# Fitting a nanobody to an AraC/XylS-type protein

Let's begin with the surface the binder covers. Its helices present hydrophobic side chains among lysines, glutamates and an arginine, and neighbouring loops add further nonpolar patches. It belongs to our target, an HTH araC/xylS-type domain-containing protein from a species of Alteromonas.

Here is the target: MARPKRFNTAQDFELQLSRIIEGLIDYHSRLPELERKDIQVAQIAEKLGVSINTLRRWCQEFSGVSAREFLAIYRVEKAKLLLKSGFKSSDVAHQLAFTEHKTFSALFKRHAHKTPSNFANYLFSAETSFLLSTRNYKAIKCLE

And here is our starting binder, a nanobody of 112 residues: EVQLVESGGGLVQAGGSLRLSCVASGITLNILGTAWYRQPPGNERDWVATIFLPFIYYADSVKGRFTVSRDNAKNTLYLQMNSLEPEDTATYYCWDSDSDIWGQGTLVTVSS

This is the structural model for those sequences.
């Protein structure tokens, strides 16, 4: 007998995970430097209202990667957007709640196969005021 | 072959509208990072709008006038541009963060 599923598709799960991760990034990036800590998988499980073991099972079932890997992918993809819009690598690391720039650079290179500097289009003007985490914006429903 | 192809550009009078399309082939558009940029005459490419599902972001200069959307079945990103101004004159490019690929661009010219 099938129980009602909490998620109908991999996309449904990944979108909810993205909302939680964005909230954690926003929370941690706003903390004073002395209080900043790395985002932990346990915080993601807590926001979903499940155990770490359940989150691991869901990640395997729906995304095929661990929660830690999904967090890494999320932050790197968001970093790509910020870098292409002219933000400095140090500002990007701060905005994405990294406690150390070297950690950000290593993670970025592992996933993007380029350093943040090499990925950034240094031909873009810094005039682009693109601060996703600090702008007043509304989430607008996309075509789904 | 992975490519992005923009279309829908043209000449339009101020106050007019255009709808740009970006069709992806060889990849599926990334839900975590597709975007429109534009390059006005004068060299620098400026950010316009981003889809980073479930979020959508707009540059202040186009907010309220432009709407980005996508049709996953057609693997296509759209930019609906309303109330066009001469300052919107530019070549418009789409970009996919996963592939780090740009399209060839489509020219939009807004006459006064």
């Amino acid at each position: 007998m099938a129980r009602p599923k909490r998620f109908n598709t991999a996309q449904d799960f990944e979108l909810q995970l993205s909302r939680i991760i964005e909230g954690l990034i926003d929370y941690h990036s706003r903390l004073p430097e002395l209080e900043r800590k790395d985002i932990q998988v346990a915080q993601i499980a807590e926001k979903l209202g499940v155990s770490i073991n359940t989150l691991r099972r869901w990640c395997q079932e729906f995304s095929g990667v661990s929660a830690r890997e999904f967090l890494a992918i999320y932050r790197v993809e968001k970093a790509k957007l910020l870098l292409k819009s002219g933000f400095k690598s140090s500002d990007v690391a701060h905005q994405l709640a990294f406690t150390e720039h070297k950690t950000f650079s290593a993670l970025f290179k592992r996933h993007a196969h380029k350093t943040p500097s090499n990925f950034a289009n240094y031909l873009f003007s810094a005039e682009t005021s693109f601060l996703l985490s600090t702008r007043n914006y509304k989430a607008i429903k996309c075509l789904e | 072959e992975v490519q992005l192809v923009e279309s829908g550009g043209g000449l339009v009078q101020a106050g007019g509208s255009l709808r740009l399309s970006c069709v992806a082939s060889g990849i599926t558009l990334n839900i975590l990072g597709t975007a429109w940029y534009r390059q006005p005459p004068g060299n620098e490419r400026d950010w316009v709008a981003t889809i980073f599902l479930p979020f959508i972001y707009y540059a202040d200069s186009v907010k309220g006038r432009f709407t980005v959307s996508r049709d996953n079945a057609k693997n296509t990103l759209y930019l609906q541009m309303n109330s066009l101004e001469p300052e919107d004159t530019a070549t418009y490019y789409c970009w996919d963060s996963d592939s780090d690929i740009w399209g060839q661009g489509t020219l939009v010219t807004v006459s006064s």

Nothing here is measured in a lab: the structures are predicted, and each effect is judged by computation. Residues are numbered sequentially along each chain, without an antibody scheme.

At the start, all three binding loops, CDR1 to CDR3, meet the helix carrying the target's Y74, E77 and L81, while the nanobody's framework rests against the target's F124 and F130. Each design makes one replacement in the best binder so far, the incumbent, and is compared with it.

## 1. G33P

The G33P variant is predicted to bind the target far worse, so we keep the starting binder. This CDR1 glycine only grazes the target's L81, yet with proline the binder cannot be placed reliably. So small a contact hardly explains the loss. Perhaps the loop needs a backbone shape that proline's ring forbids.

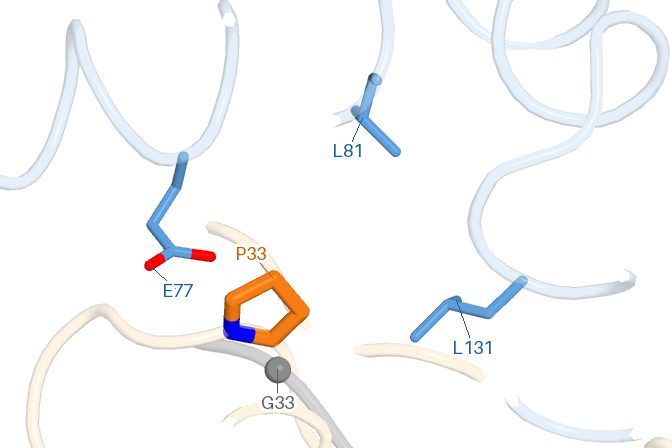
G33P is shown with the old side chain in gray, the new one in orange, and the target's E77, L81 and L131 in blue. Dashes in these pictures mark polar contacts in a single prediction; the text goes by what most predictions agree on, which may be fewer bonds.

## 2. P54G

Predicted binding after P54G is reduced, and the incumbent stays. The CDR2 proline lies against the target's R19. With glycine, the binder shifts and this position merely skims the target's Q11 and L15, while the binder's L53 takes over from L32 against the target's Y74. Proline probably supplies both packing surface and stiffness that glycine lacks.

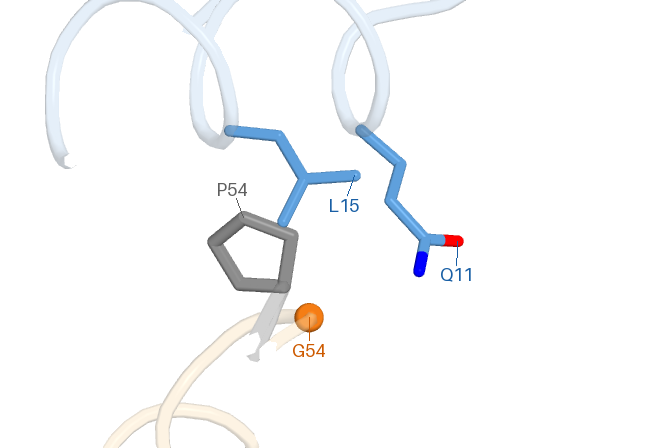
P54G appears by the target's Q11 and L15, with the old binder laid onto the new pose.

## 3. F55Q

After F55Q, the binder is expected to bind much more loosely, so phenylalanine stays. Its ring, in CDR2, rests on the target's E22. Glutamine could in principle hydrogen-bond to a glutamate, but no dependable complex emerges. The likely lesson is that a charged residue also has carbon atoms for a broad ring to cover.

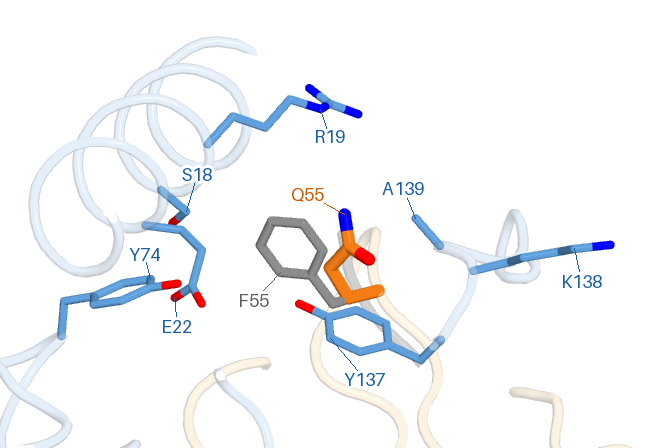
F55Q is overlaid on the earlier pose, near target residues including R19, E22 and Y74.

## 4. I56T

For this binder, I56T is about neutral for predicted binding, and we don't carry it forward. The CDR2 isoleucine only brushes the target's I140, and threonine finds no lasting partner. The binder shifts, and its Y57 gains a hydrogen bond to the target's K78, with no net benefit. In this incumbent, position 56 seems peripheral.

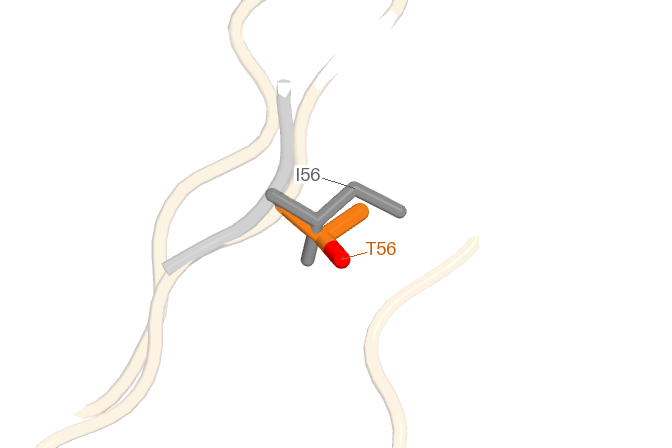
I56T is shown with the old binder laid onto the new pose and no target residue near enough to draw.

## 5. F52L

In the predictions, F52L appears to compromise binding severely, and we set it aside. F52, in CDR2, nestles among the target's Y74, E77, K78 and L81, at the heart of the site. With leucine, the binder has no convincing placement. Being hydrophobic is apparently not enough, since a smaller, branched side chain may not fill the space a flat ring does.

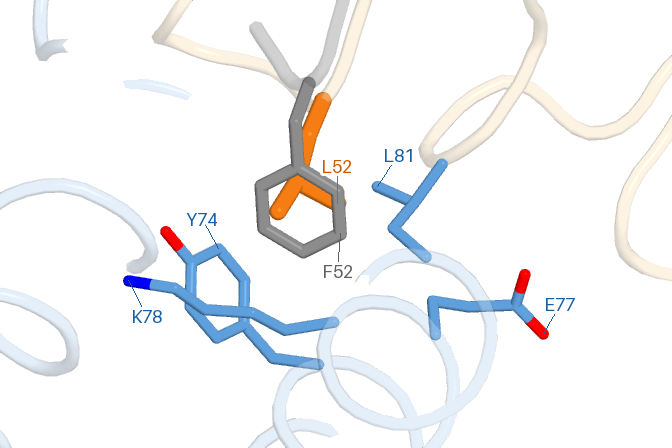
F52L sits among the target's Y74, E77, K78 and L81.

## 6. A35V

The A35V variant binds the target better, as modelled, and becomes the incumbent. Alanine, at the end of CDR1, has no consistent contact, whereas valine reaches the target's F124. The binder also resettles: its Y37 meets the target's L123, and its R45 hydrogen-bonds to the backbone of the target's Y122 and L123. A little extra nonpolar bulk plausibly fills a gap and seats the framework against this loop.

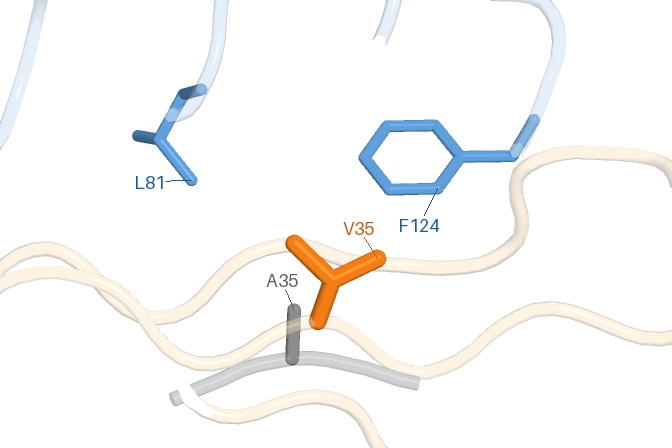
A35V is shown with the target's L81 and F124.

## 7. S97H

Computed binding after S97H is sharply reduced, so the A35V binder stands. S97, in CDR3, hydrogen-bonds to the target's E77 and lies against the target's K80, with a backbone hydrogen bond there too. Histidine leaves the complex without a trustworthy arrangement. It can form hydrogen bonds, but its ring is probably too large so close to the helix.

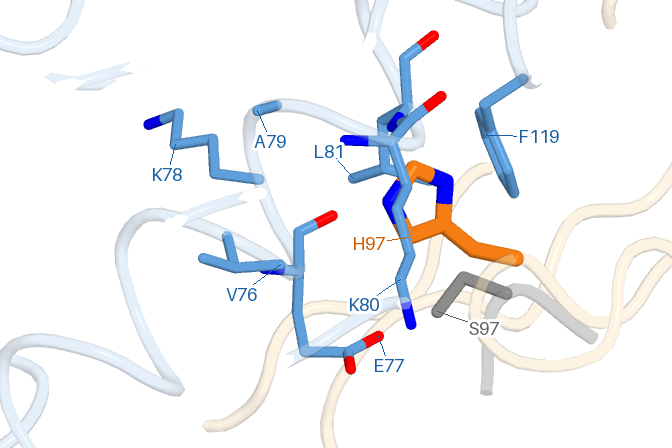
S97H is overlaid on the earlier pose, beside target residues including E77, K80 and L81.

## 8. D100T

After D100T, the binder is predicted to hold far more loosely, and we keep aspartate. This CDR3 residue forms salt bridges with the target's K84 and K114 and leans on its F119. The threonine variant cannot be positioned with confidence. A neutral side chain cannot form salt bridges, which may well account for the loss.

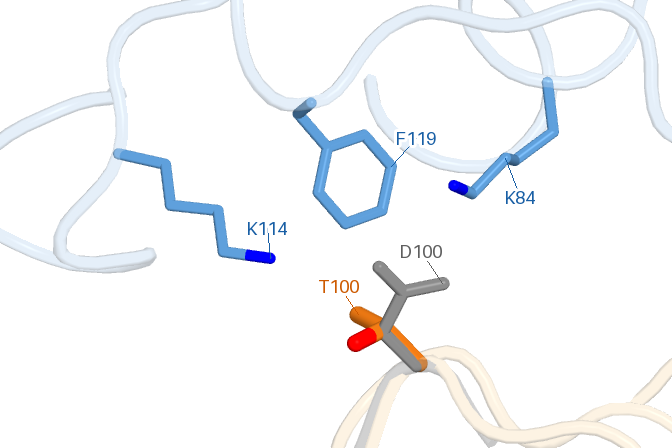
D100T is overlaid on the earlier pose, with the target's K84, K114 and F119.

## 9. D100E

For this binder, D100E greatly hinders modelled binding, and the incumbent is unchanged. Glutamate keeps the salt bridge to the target's K114 and the contact with F119, but loses K84. Farther off, the binder's R45 loses its hydrogen bonds to the target's Y122, L123 and S125. Taken with threonine, this suggests that the position needs both a negative charge and aspartate's shorter reach.

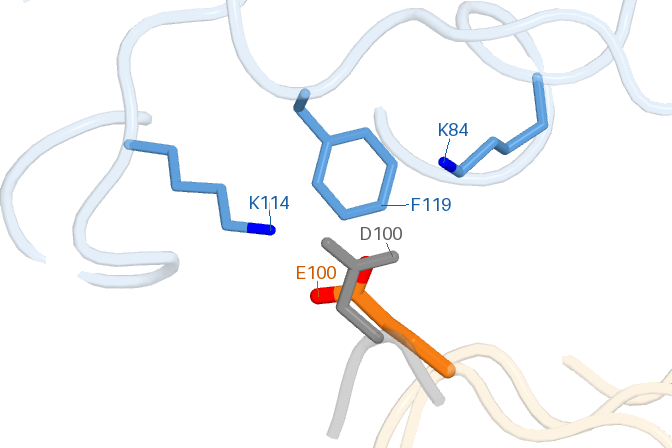
D100E appears alongside the target's K84, K114 and F119.

## 10. D98K

By computation, D98K appears to boost binding, and it joins A35V in the incumbent. D98, in CDR3, holds a negative charge close to the target's negative E77. Lysine makes only glancing contact with the target's E77 and K80, so the gain probably comes from relieving repulsion. Elsewhere, the binder's Y57 picks up the target's Y137, and its R45 gives up a backbone hydrogen bond to the target's S125.

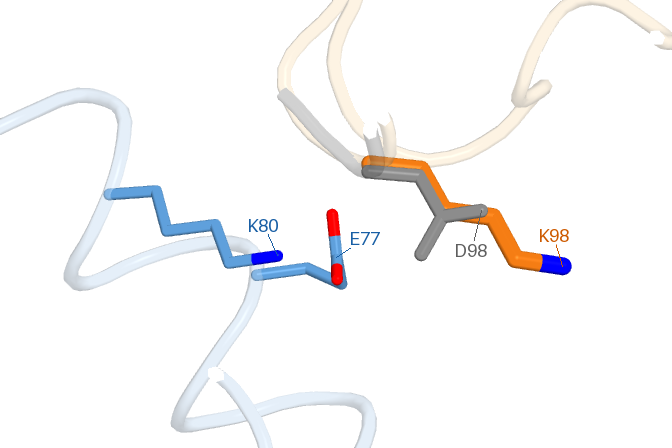
D98K is shown near the target's E77 and K80.

## 11. P54W

The P54W variant is expected to bind far worse, so proline remains. In this incumbent, P54 fits against the target's L15 and R19 and shares a backbone hydrogen bond with the target's I140. Tryptophan yields no reliable complex. Having seen glycine too, we can infer that proline's compact, constrained shape matters more than sheer surface.

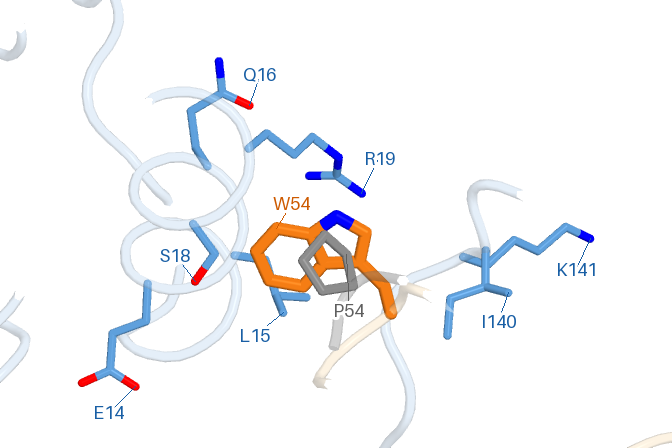
P54W is overlaid on the earlier pose, among target residues including L15, R19 and I140.

## 12. L53G

Predicted binding after L53G is improved, and we carry it forward with A35V and D98K. The CDR2 leucine presses against the target's L15 and L143, which glycine scarcely reaches. However, the binder's P54 now meets the target's S18, and its framework N72 hydrogen-bonds to the target's Q11, although its Y57 leaves the target's Y137. Removing a side chain may let the loop settle more closely against this helix.

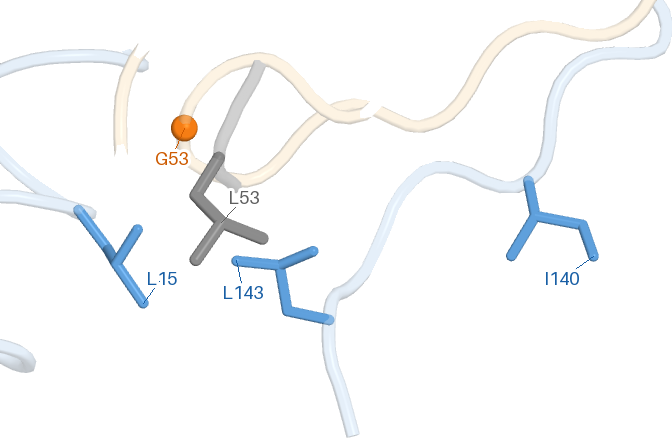
L53G is shown with the target's L15, I140 and L143.

## 13. F52K

After F52K, the binder is modelled as binding much more weakly, and the incumbent holds. Phenylalanine still occupies its niche among the target's Y74, E77, K78 and L81, while the lysine variant finds no clear placement. Lysine might pair with E77, but it would also bring positive charge near K78. As with leucine, the missing ring is the simplest explanation.

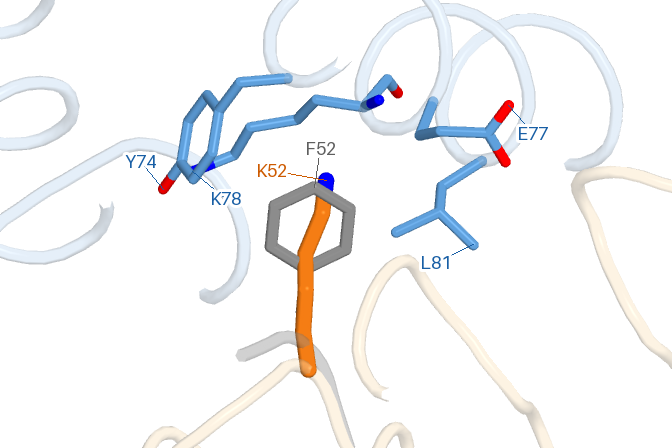
F52K is overlaid on the earlier pose, with the target's Y74, E77, K78 and L81.

## 14. P54E

For this binder, P54E badly hinders predicted binding, and we drop it. Proline now lies across the target's L15, S18 and R19. You might imagine glutamate pairing with that arginine, but no credible bound structure results. Small, bulky and acidic replacements all lose here, which points toward proline's particular geometry.

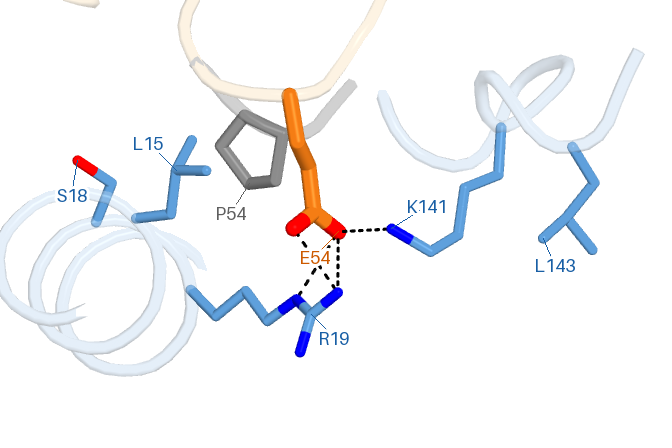
P54E appears near target residues including L15, S18 and R19.

## 15. L32P

In the predictions, L32P appears to weaken binding greatly, so leucine stays. From CDR1, it covers the target's Y74 and E77, whereas proline keeps only E77. The binder's K98 also loses a backbone hydrogen bond to that glutamate. CDR2 gains packing on the target's I140 and backbone hydrogen bonds with I140 and K138, but these don't compensate. The grip on the central helix seems to matter more.

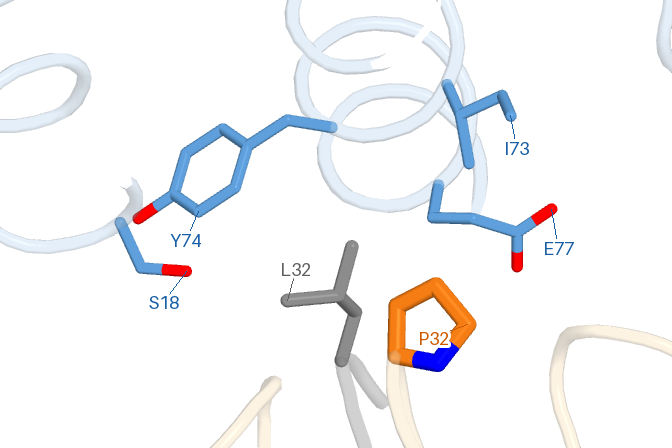
L32P is shown with the target's S18, I73, Y74 and E77.

## 16. G53S

The G53S variant is computed to bind far worse, and we keep glycine. Neither residue does more than skim the target, but with serine the surrounding contacts change. The binder's P54 leaves the target's S18, and its N72 and K98 lose their hydrogen bonds to the target's Q11 and E77, respectively. Since glycine beats both leucine and serine, the loop probably needs its backbone freedom or the room it leaves.

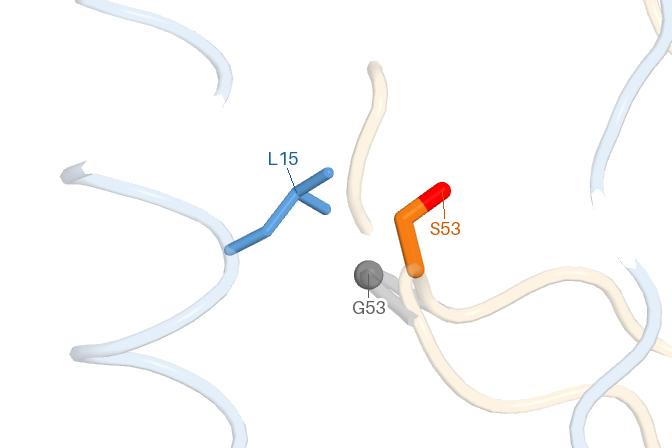
G53S appears beside the target's L15.

## 17. S97Y

Expected binding after S97Y is greatly reduced, and the incumbent stays. Serine is still tucked against the target's E77 and K80, hydrogen-bonding to each, while tyrosine leaves the binder's position uncertain. Tyrosine keeps a hydroxyl but carries it at the far end of a ring. As with histidine, we suspect there is too little space.

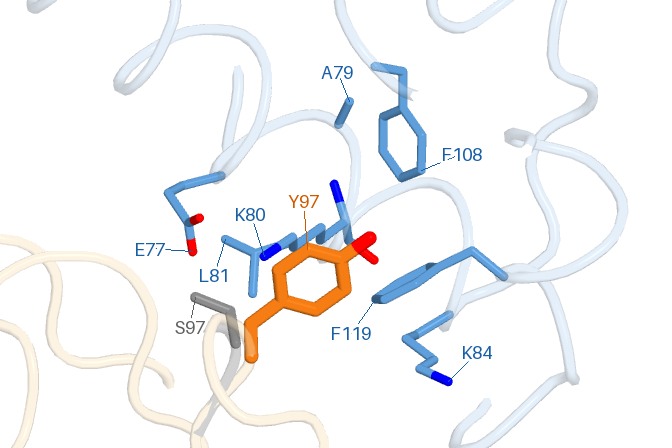
S97Y is overlaid on the earlier pose, near target residues including E77, K80 and F119.

## What this target wants

The best design overall is A35V+L53G+D98K, which is predicted to bind far better than the start, with a confidently modelled interface.

Here is its sequence: EVQLVESGGGLVQAGGSLRLSCVASGITLNILGTVWYRQPPGNERDWVATIFGPFIYYADSVKGRFTVSRDNAKNTLYLQMNSLEPEDTATYYCWDSKSDIWGQGTLVTVSS

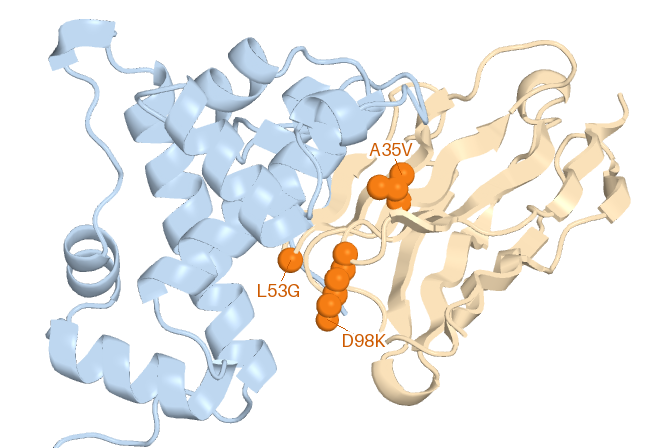
The whole final complex has the target in pale blue, the binder in pale orange, and the side chains changed by A35V+L53G+D98K as orange spheres.

So what do the predictions favor? Against the target's central helix, from Y74 to K84, they favor an aromatic ring at binder position 52, leucine at 32 and a small hydrogen-bonding serine at 97. The binder's N30 and W95 also engage this helix, though no design tests them. Charge preferences are local: aspartate suits position 100, by the target's K84, while lysine does better than aspartate at 98, by the target's E77.

Along the target's L15 to E22, the predictions favor glycine at binder position 53, proline at 54 and phenylalanine at 55. At the target's L123 and F124, they favor the modest hydrophobic bulk of valine at 35, with the framework's Y37 and R45 alongside.

They argue against proline at 32 or 33, rings at 97, giving up the rings at 52, 54 or 55, and neutralizing or lengthening the aspartate at 100. On this surface, even a conservative replacement can cost a great deal of predicted binding, so check shape and reach as carefully as chemical class.